# Substitutions in a nanobody directed at a Pseudonocardia ACT domain-containing protein

The target was an ACT domain-containing protein from Pseudonocardia.

Target sequence: MSAMSTPSSVDAPADSAVDSAVEGAPSPAACDAHPFSLLVADGGDGLAKVLVTLRSRRYQLRELRADLSGDIGRVEGSVEPDGRDPELLLEQLRRVVAVVRAEHG

Starting nanobody, numbered sequentially along the chain: EVQLVESGGGLVKPGGSLRLSCAASGFLVDDPITAWFRQAPGKEREFVSAIDPDGHTVYARSVKGRFTISRDNAKNSLYLQMNSLRAEDTAVYYCAAQGNRLDSDQPPFLDYWGQGTLVTVSS

Structure prediction before any mutation:
């Protein structure tokens, strides 16, 4: 279901083929994705360290939003599930010095 | 037993400087992430600066360029040099250290905190 927020001007597609890669519209309960909410110091440099960590640990990012305008940046996002414990993601992010706080989103 | 003891707070005029010290015992100051936080009256505790074992530093935007975090491994101490102080820097400043890593997703993950030292910036 696409987010069917709309009926789908894109319908023709094959949703079936591609997929649902879009996965899914997340089922609400789970969505499957593992959300995270971070406070990040150092603006863009801090965010870059977060992204490097996600890539080096082989997470696949699904969504990311960042507001870096404040004294400390706020980053919300999610990664695709991959069988690892969601708490492991937060543990890995908390080792990044720029991550002042990390919680499940 | 882990302890963190801050010192160096006091009264200072706007534009002045102050250096805070945090003596650590029970762990080596360069083993974990260590940090400074502050809490002004009536406000929540807020992040100021942190340094990791490799020496990388980060700062809140409001203090970057004015404050410098450092440590002296021989004295097992963490420091915060505060320059160009402003009235809004008035707060109790706390030293903190990461200790028991990752046994909870609750904030904060910094497990050890000192009792704080008061900095007042006033004409």
């Amino acid at each position: 279901m696409s987010a069917m927020s709309t009926p789908s001007s894109v319908d023709a597609p094959a949703d079936s083929a591609v997929d649902s890669a879009v996965e899914g519209a997340p089922s609400p309960a789970a969505c499957d994705a593992h959300p995270f909410s971070l406070l990040v110091a150092d603006g863009g440099d801090g965010l870059a360290k977060v992204l490097v960590t996600l890539r080096s640990r082989r997470y696949q990012l699904r969504e990311l939003r960042a507001d870096l305008s404040g004294d400390i940046g706020r980053v919300e996002g999610s990664v695709e599930p991959d069988g690892r414990d969601p708490e492991l993601l937060l543990e890995q992010l908390r080792r990044v010095v720029a991550v002042v706080r990390a919680e499940h989103g | 037993e882990v302890q963190l003891v801050e010192s160096g707070g006091g009264l200072v005029k706007p534009g002045g400087s102050l250096r805070l010290s945090c003596a650590a015992s029970g762990f080596l100051v360069d083993d974990p992430i260590t940090a400074w936080f502050r809490q002004a009256p009536g406000k929540e505790r807020e992040f100021v600066s942190a340094i990791d074992p490799d020496g990388h530093t980060v700062y809140a935007r409001s203090v970057k360029g004015r404050f410098t975090i450092s440590r002296d491994n021989a004295k097992n101490s963490l420091y915060l040099q505060m320059n160009s102080l402003r009235a809004e820097d008035t707060a109790v400043y706390y030293c903190a250290a990461q200790g028991n890593r990752l046994d909870s997703d609750q904030p904060p993950f910094l497990d050890y905190w000192g009792q704080g030292t008061l900095v007042t910036v006033s004409s």

All structures and effects on binding described here were computed by a prediction model, and none was measured in the laboratory.

## F109V

Due to F109V, the predicted interaction was undermined, and the starting nanobody remained the working design. F109, in CDR3, had no consistent contact with the target, yet with valine there the binder could not be placed reliably. The aromatic ring may have supported the loop in a way that a smaller side chain could not.

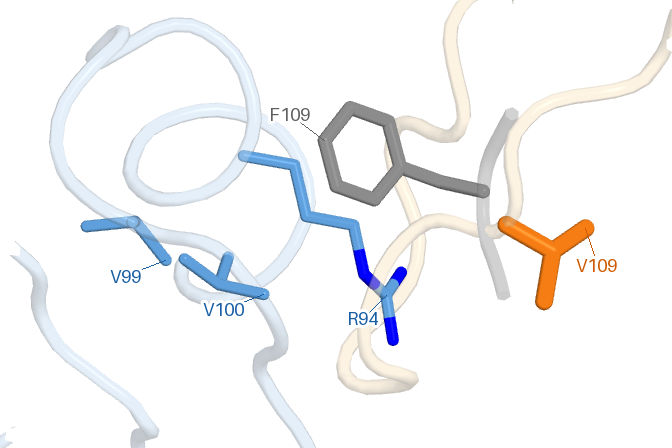
F109V laid onto the earlier pose, with the old side chain in gray, the new one in orange and target residues R94, V99 and V100 in blue. Throughout, dashed lines are the polar contacts of just the one model drawn; the discussion ignores those that don't recur across predictions.

## Q106Y

For Q106Y, the computed call was worse, and the substitution was dropped. Q106, also in CDR3, made no stable contact with the target, and the bulkier tyrosine left the binding mode uncertain. The contacts did not explain the loss.

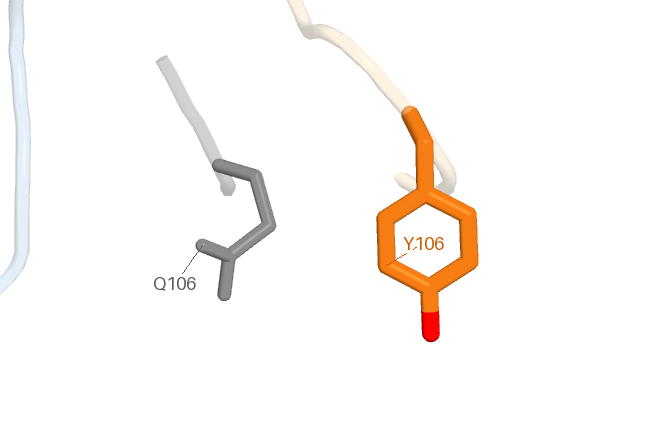
Q106Y laid onto the earlier pose, with no target residue near enough to draw.

## H56M+V58M

Our model estimated that H56M+V58M greatly diminished binding, so neither CDR2 substitution was kept. H56 had only grazed target V97, whereas V58 had rested against target A41, D42, V97 and A98. The mutant had no dependable pose. A long, flexible methionine may have fitted poorly where the compact valine sat, although the two substitutions were not separated.

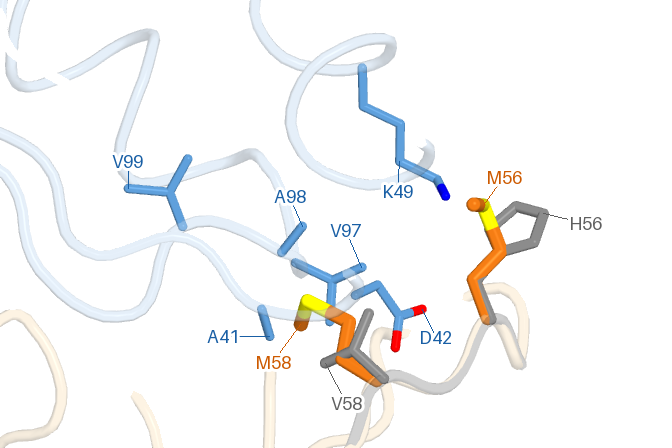
H56M+V58M superimposed on the earlier pose, near target A41, D42, V97 and A98.

## H56F

Against the target, the H56F form was predicted to perform better than the working design, and it took over that role. Phenylalanine, like histidine, only brushed target V97, so the local contacts did not account for the gain. Elsewhere, an unfavorable approach between the positive charges of binder R101 and target R95 disappeared, which may have contributed.

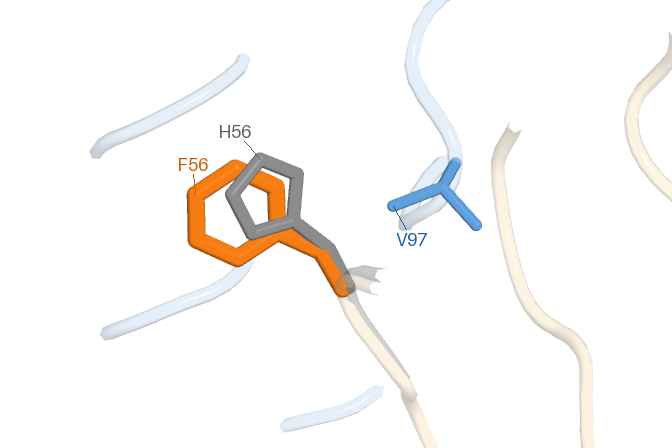
H56F beside target V97.

## L102R

With L102R, the modelled interaction was essentially undisturbed, and the working design kept its leucine. That CDR3 residue had lain against target E91. Arginine found no lasting partner despite its complementary charge, while binder P107 gained a contact with target R101. Either the leucine contact mattered little or the new one offset its loss.

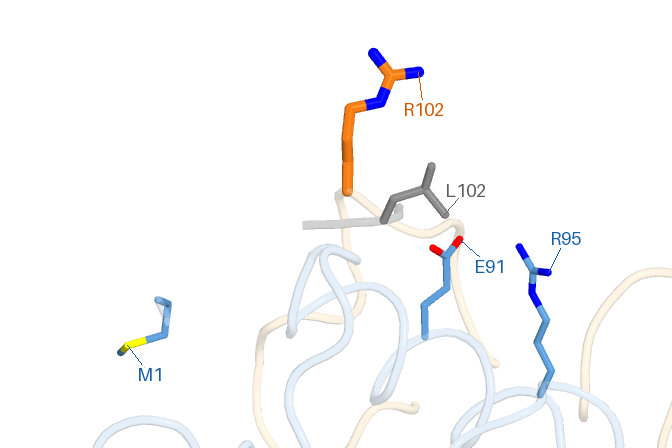
L102R with target M1, E91 and R95.

## I33D

The predicted verdict on I33D was far worse, and it was discarded. In the working design, I33 of CDR1 leaned on target R95 and V97, but the aspartate mutant could not be docked with confidence. An acid might seem a good match for R95, yet the cost of burying a charge beside V97 and losing hydrophobic packing probably outweighed any attraction.

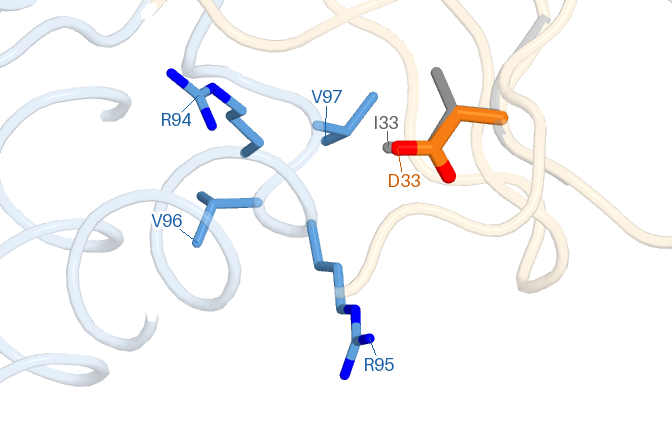
I33D laid onto the earlier pose, with target R94, R95, V96 and V97.

## V58L+L102F

Our model estimated that V58L+L102F sharply diminished binding, leaving the working design unchanged. V58 had fitted against target A41, D42, V97 and A98, and L102 against target E91. With both enlarged, no reliable complex emerged. Since position 102 had already tolerated arginine, crowding at position 58 was the likelier cause, though this pair could not establish it.

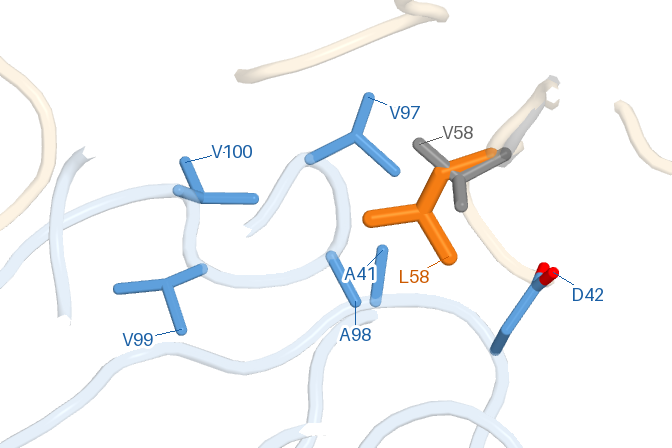
V58L superimposed on the earlier pose, near target A41, D42, V97 and A98.

## Q98R

The Q98R form was predicted to outperform the working design and was carried forward together with H56F. Q98, in CDR3, had made only glancing contact with target R94 and R95. Arginine formed a hydrogen bond to the backbone of target V100, although it also brought its charge close to target R94. The pose shifted, and binder F109 lost a contact it had by then formed with R94. The longer reach of arginine and the adjusted pose plausibly outweighed the repulsion.

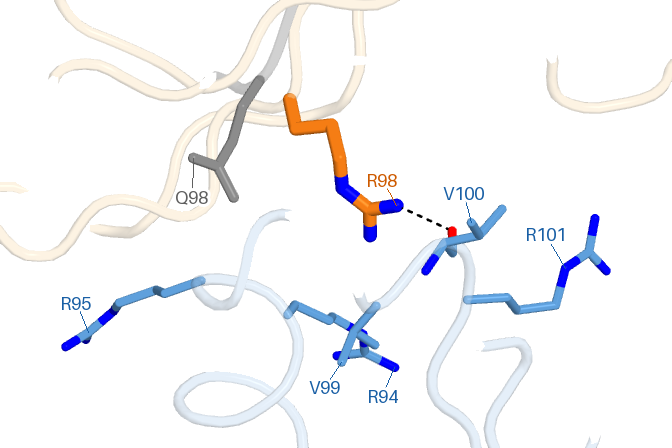
Q98R with target R94, R95, V99, V100 and R101.

## T57Q

T57Q left the computed interaction about as it was and was not adopted. Threonine and glutamine at this CDR2 position both merely skimmed target D42, suggesting a peripheral site that could accept either polar residue. Binder R98 gained packing against target R94 without evident benefit.

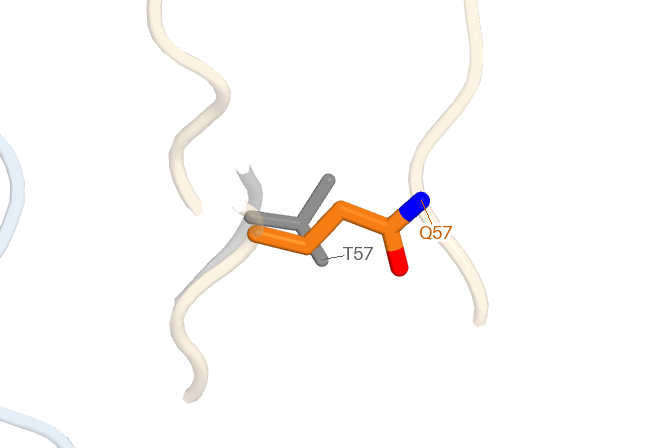
T57Q, with no target residue close enough to be shown.

## I33V

For I33V, the model's call was far worse, and isoleucine was retained. Whereas I33 had pressed against target R95 and V97, valine scarcely reached V97. A new backbone-to-backbone hydrogen bond between binder Y59 and target D42 did not compensate. Taken with I33D, the cost of removing a single carbon suggested that this position needed length as well as hydrophobicity.

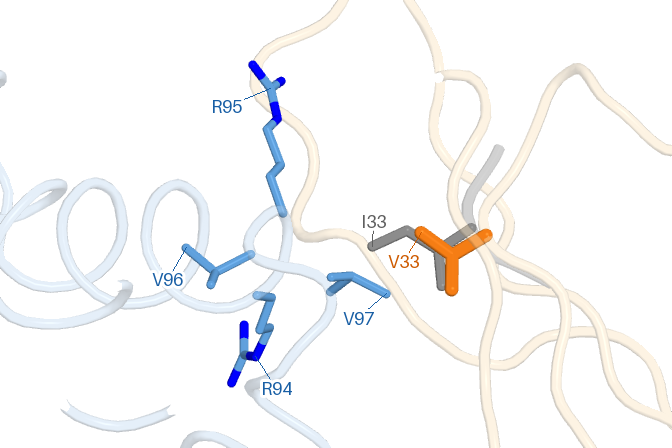
I33V with target R94, R95, V96 and V97.

## F56H+L102R

Our model estimated that F56H+L102R boosted binding, and this mutant became the working design, keeping R98 and restoring the original H56. Position 56 stayed in marginal contact with target V97. L102, which now lay against target R95, gave way to an arginine with no persistent contact, and binder F109 regained its packing on target R94.

That recovered contact may have helped, but neither substitution could be credited alone. Before Q98R, phenylalanine had been preferred at position 56 and L102R had been neutral, so their effects appeared to depend on each other or on the shifted pose.

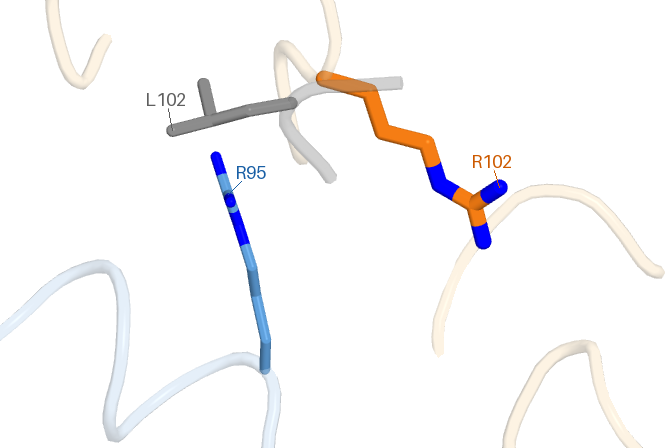
L102R beside target R95.

## V58L

Against the target, the V58L form was predicted to perform far worse than the working design and was set aside. Valine had nestled against target A41, D42, V97 and A98, whereas leucine yielded no trustworthy pose. Here the substitution was harmful without L102F. As with the methionine mutant, the likely reading was a site too snug for a longer side chain, however hydrophobic.

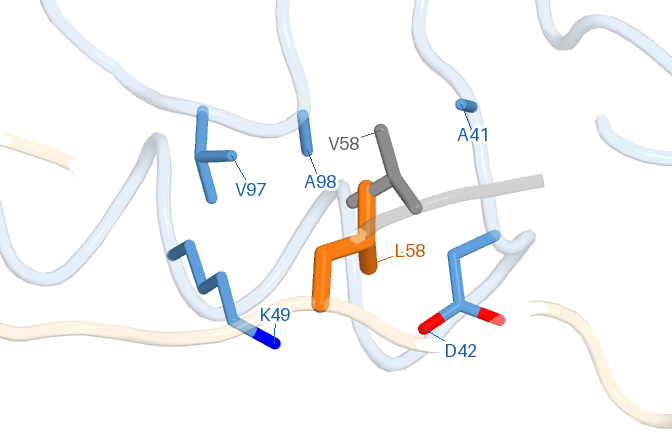
V58L with target A41, D42, K49, V97 and A98.

## D52V

Due to D52V, the predicted interaction was severely undermined, and aspartate stayed. D52, in CDR2, had sat against target V97, so valine might have seemed the more natural partner, but the model could not settle on a pose for it. The small polar aspartate may have helped to shape the loop, a role that its target contact alone would not reveal.

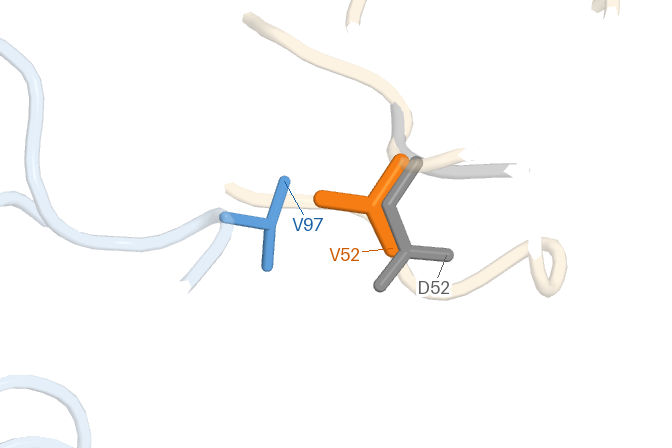
D52V laid onto the earlier pose, beside target V97.

## A50K

The computed verdict on A50K was far worse, and it was not kept. A50, in CDR2, had hardly met target V97. Lysine packed against that residue and donated hydrogen bonds to the target backbone at V96, V97 and V99, while binder H56 also closed onto V97. However, binder I33 lost its contact with target R95, F47 its packing on target A41, and Y59 its hydrogen bond to target D42. Accommodating the long, charged side chain apparently cost more than its new bonds returned.

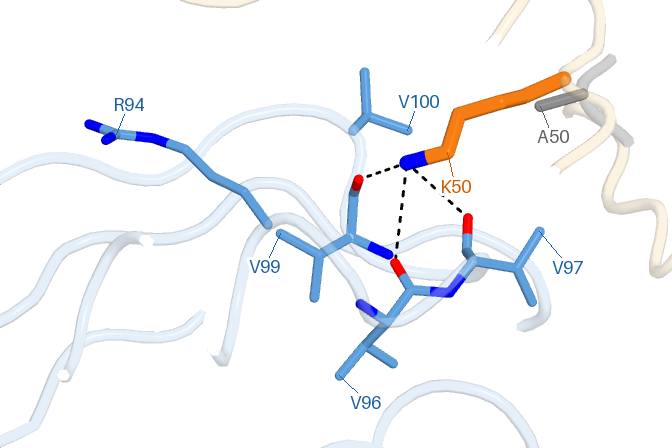
A50K with target R94, V96, V97, V99 and V100.

## R98L+F109A

Our model estimated that R98L+F109A greatly diminished binding, and both substitutions were rejected. Leucine removed the positive charge near target R94, and alanine removed the ring that had rested on it. Neither new residue held a regular contact with the target. The pose shifted, separating binder I33 from target R95 and binder F37 from target V100, and breaking the hydrogen bond from binder R61 to the backbone of target S69. The loss agreed with the results for both Q98R and F109V, but could not be assigned to either position.

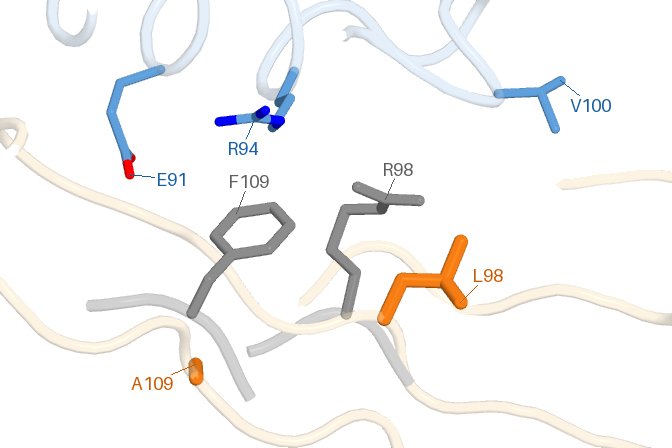
R98L+F109A with target E91, R94 and V100.

## D52F

The D52F form was predicted to fare far worse than the working design, which again stood. Aspartate had lain against target V97, and phenylalanine left the complex without a convincing arrangement. With a small and a large hydrophobic replacement both disfavored, loss of the polar carboxylate seemed a better explanation than bulk alone.

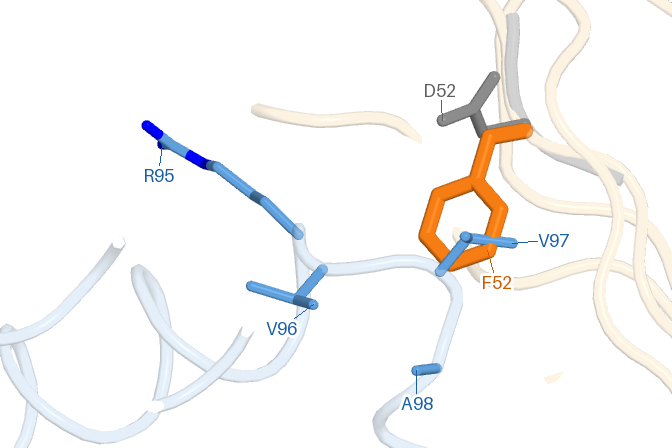
D52F superimposed on the earlier pose, with target R95, V96, V97 and A98.

## N100S

After N100S, the modelled interaction was largely undisturbed, and the working design kept its asparagine. Both residues at this CDR3 position made only faint contact with target R95, so exchanging one small polar side chain for another probably altered little.

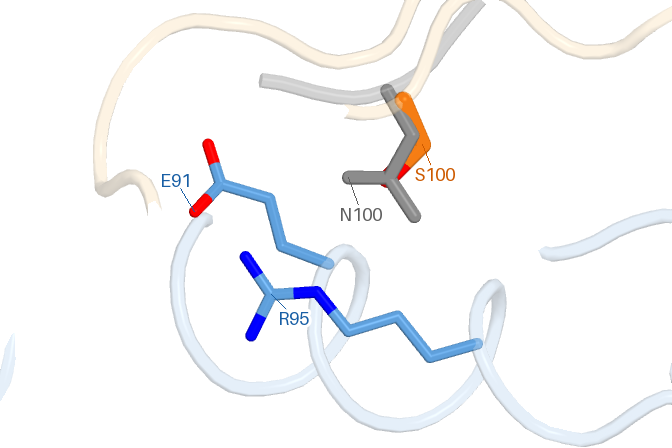
N100S with target E91 and R95.

## The design carrying Q98R+L102R

The best design overall differed from the starting nanobody by Q98R+L102R. It was predicted to bind far better, although confidence in its modelled interface was only moderate.

Final sequence: EVQLVESGGGLVKPGGSLRLSCAASGFLVDDPITAWFRQAPGKEREFVSAIDPDGHTVYARSVKGRFTISRDNAKNSLYLQMNSLRAEDTAVYYCAARGNRRDSDQPPFLDYWGQGTLVTVSS

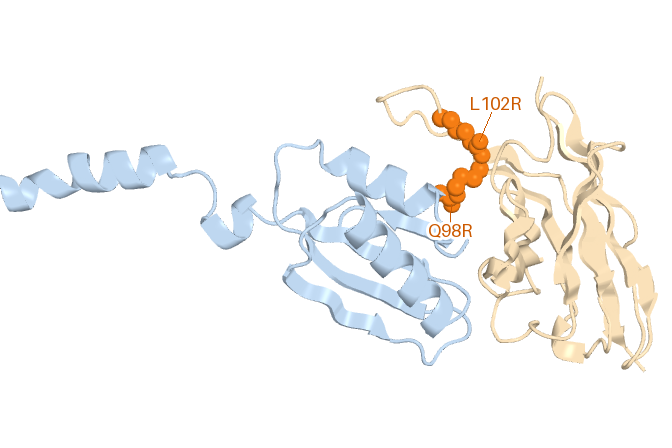
The whole final complex, with the target in pale blue, the binder in pale orange and the side chains that differ from the start as orange spheres.

## What the predictions favored

The predictions favored a close fit around target V97. On the binder, this meant the full hydrophobic reach of I33, a compact valine at position 58, a small alanine at 50 and aspartate at 52. In CDR3, they favored R98 despite the like charge of target R94, and an aromatic F109 against that same residue. R102 was beneficial only alongside the return to H56, with R98 present, while positions 57 and 100 each tolerated a polar exchange.

Framework residues, which were never varied, supplied the rest of the modelled interface. The aromatic F37 and F47 covered target V100, with F47 also meeting target A41 and I72. R61 and S62 hydrogen-bonded to the target loop at L68, S69 and D71, although binder E46 placed a like charge near D71. K64 formed a salt bridge with target D42, which also bonded to the backbone of Y59 in CDR2.

The changes to avoid, on these predictions, were shortening or charging binder position 33, lengthening 58, making 52 hydrophobic, shrinking 109, and placing lysine at 50 or tyrosine at 106. Extra hydrophobicity or hydrogen bonding near target V97 was no substitute for preserving the existing fit.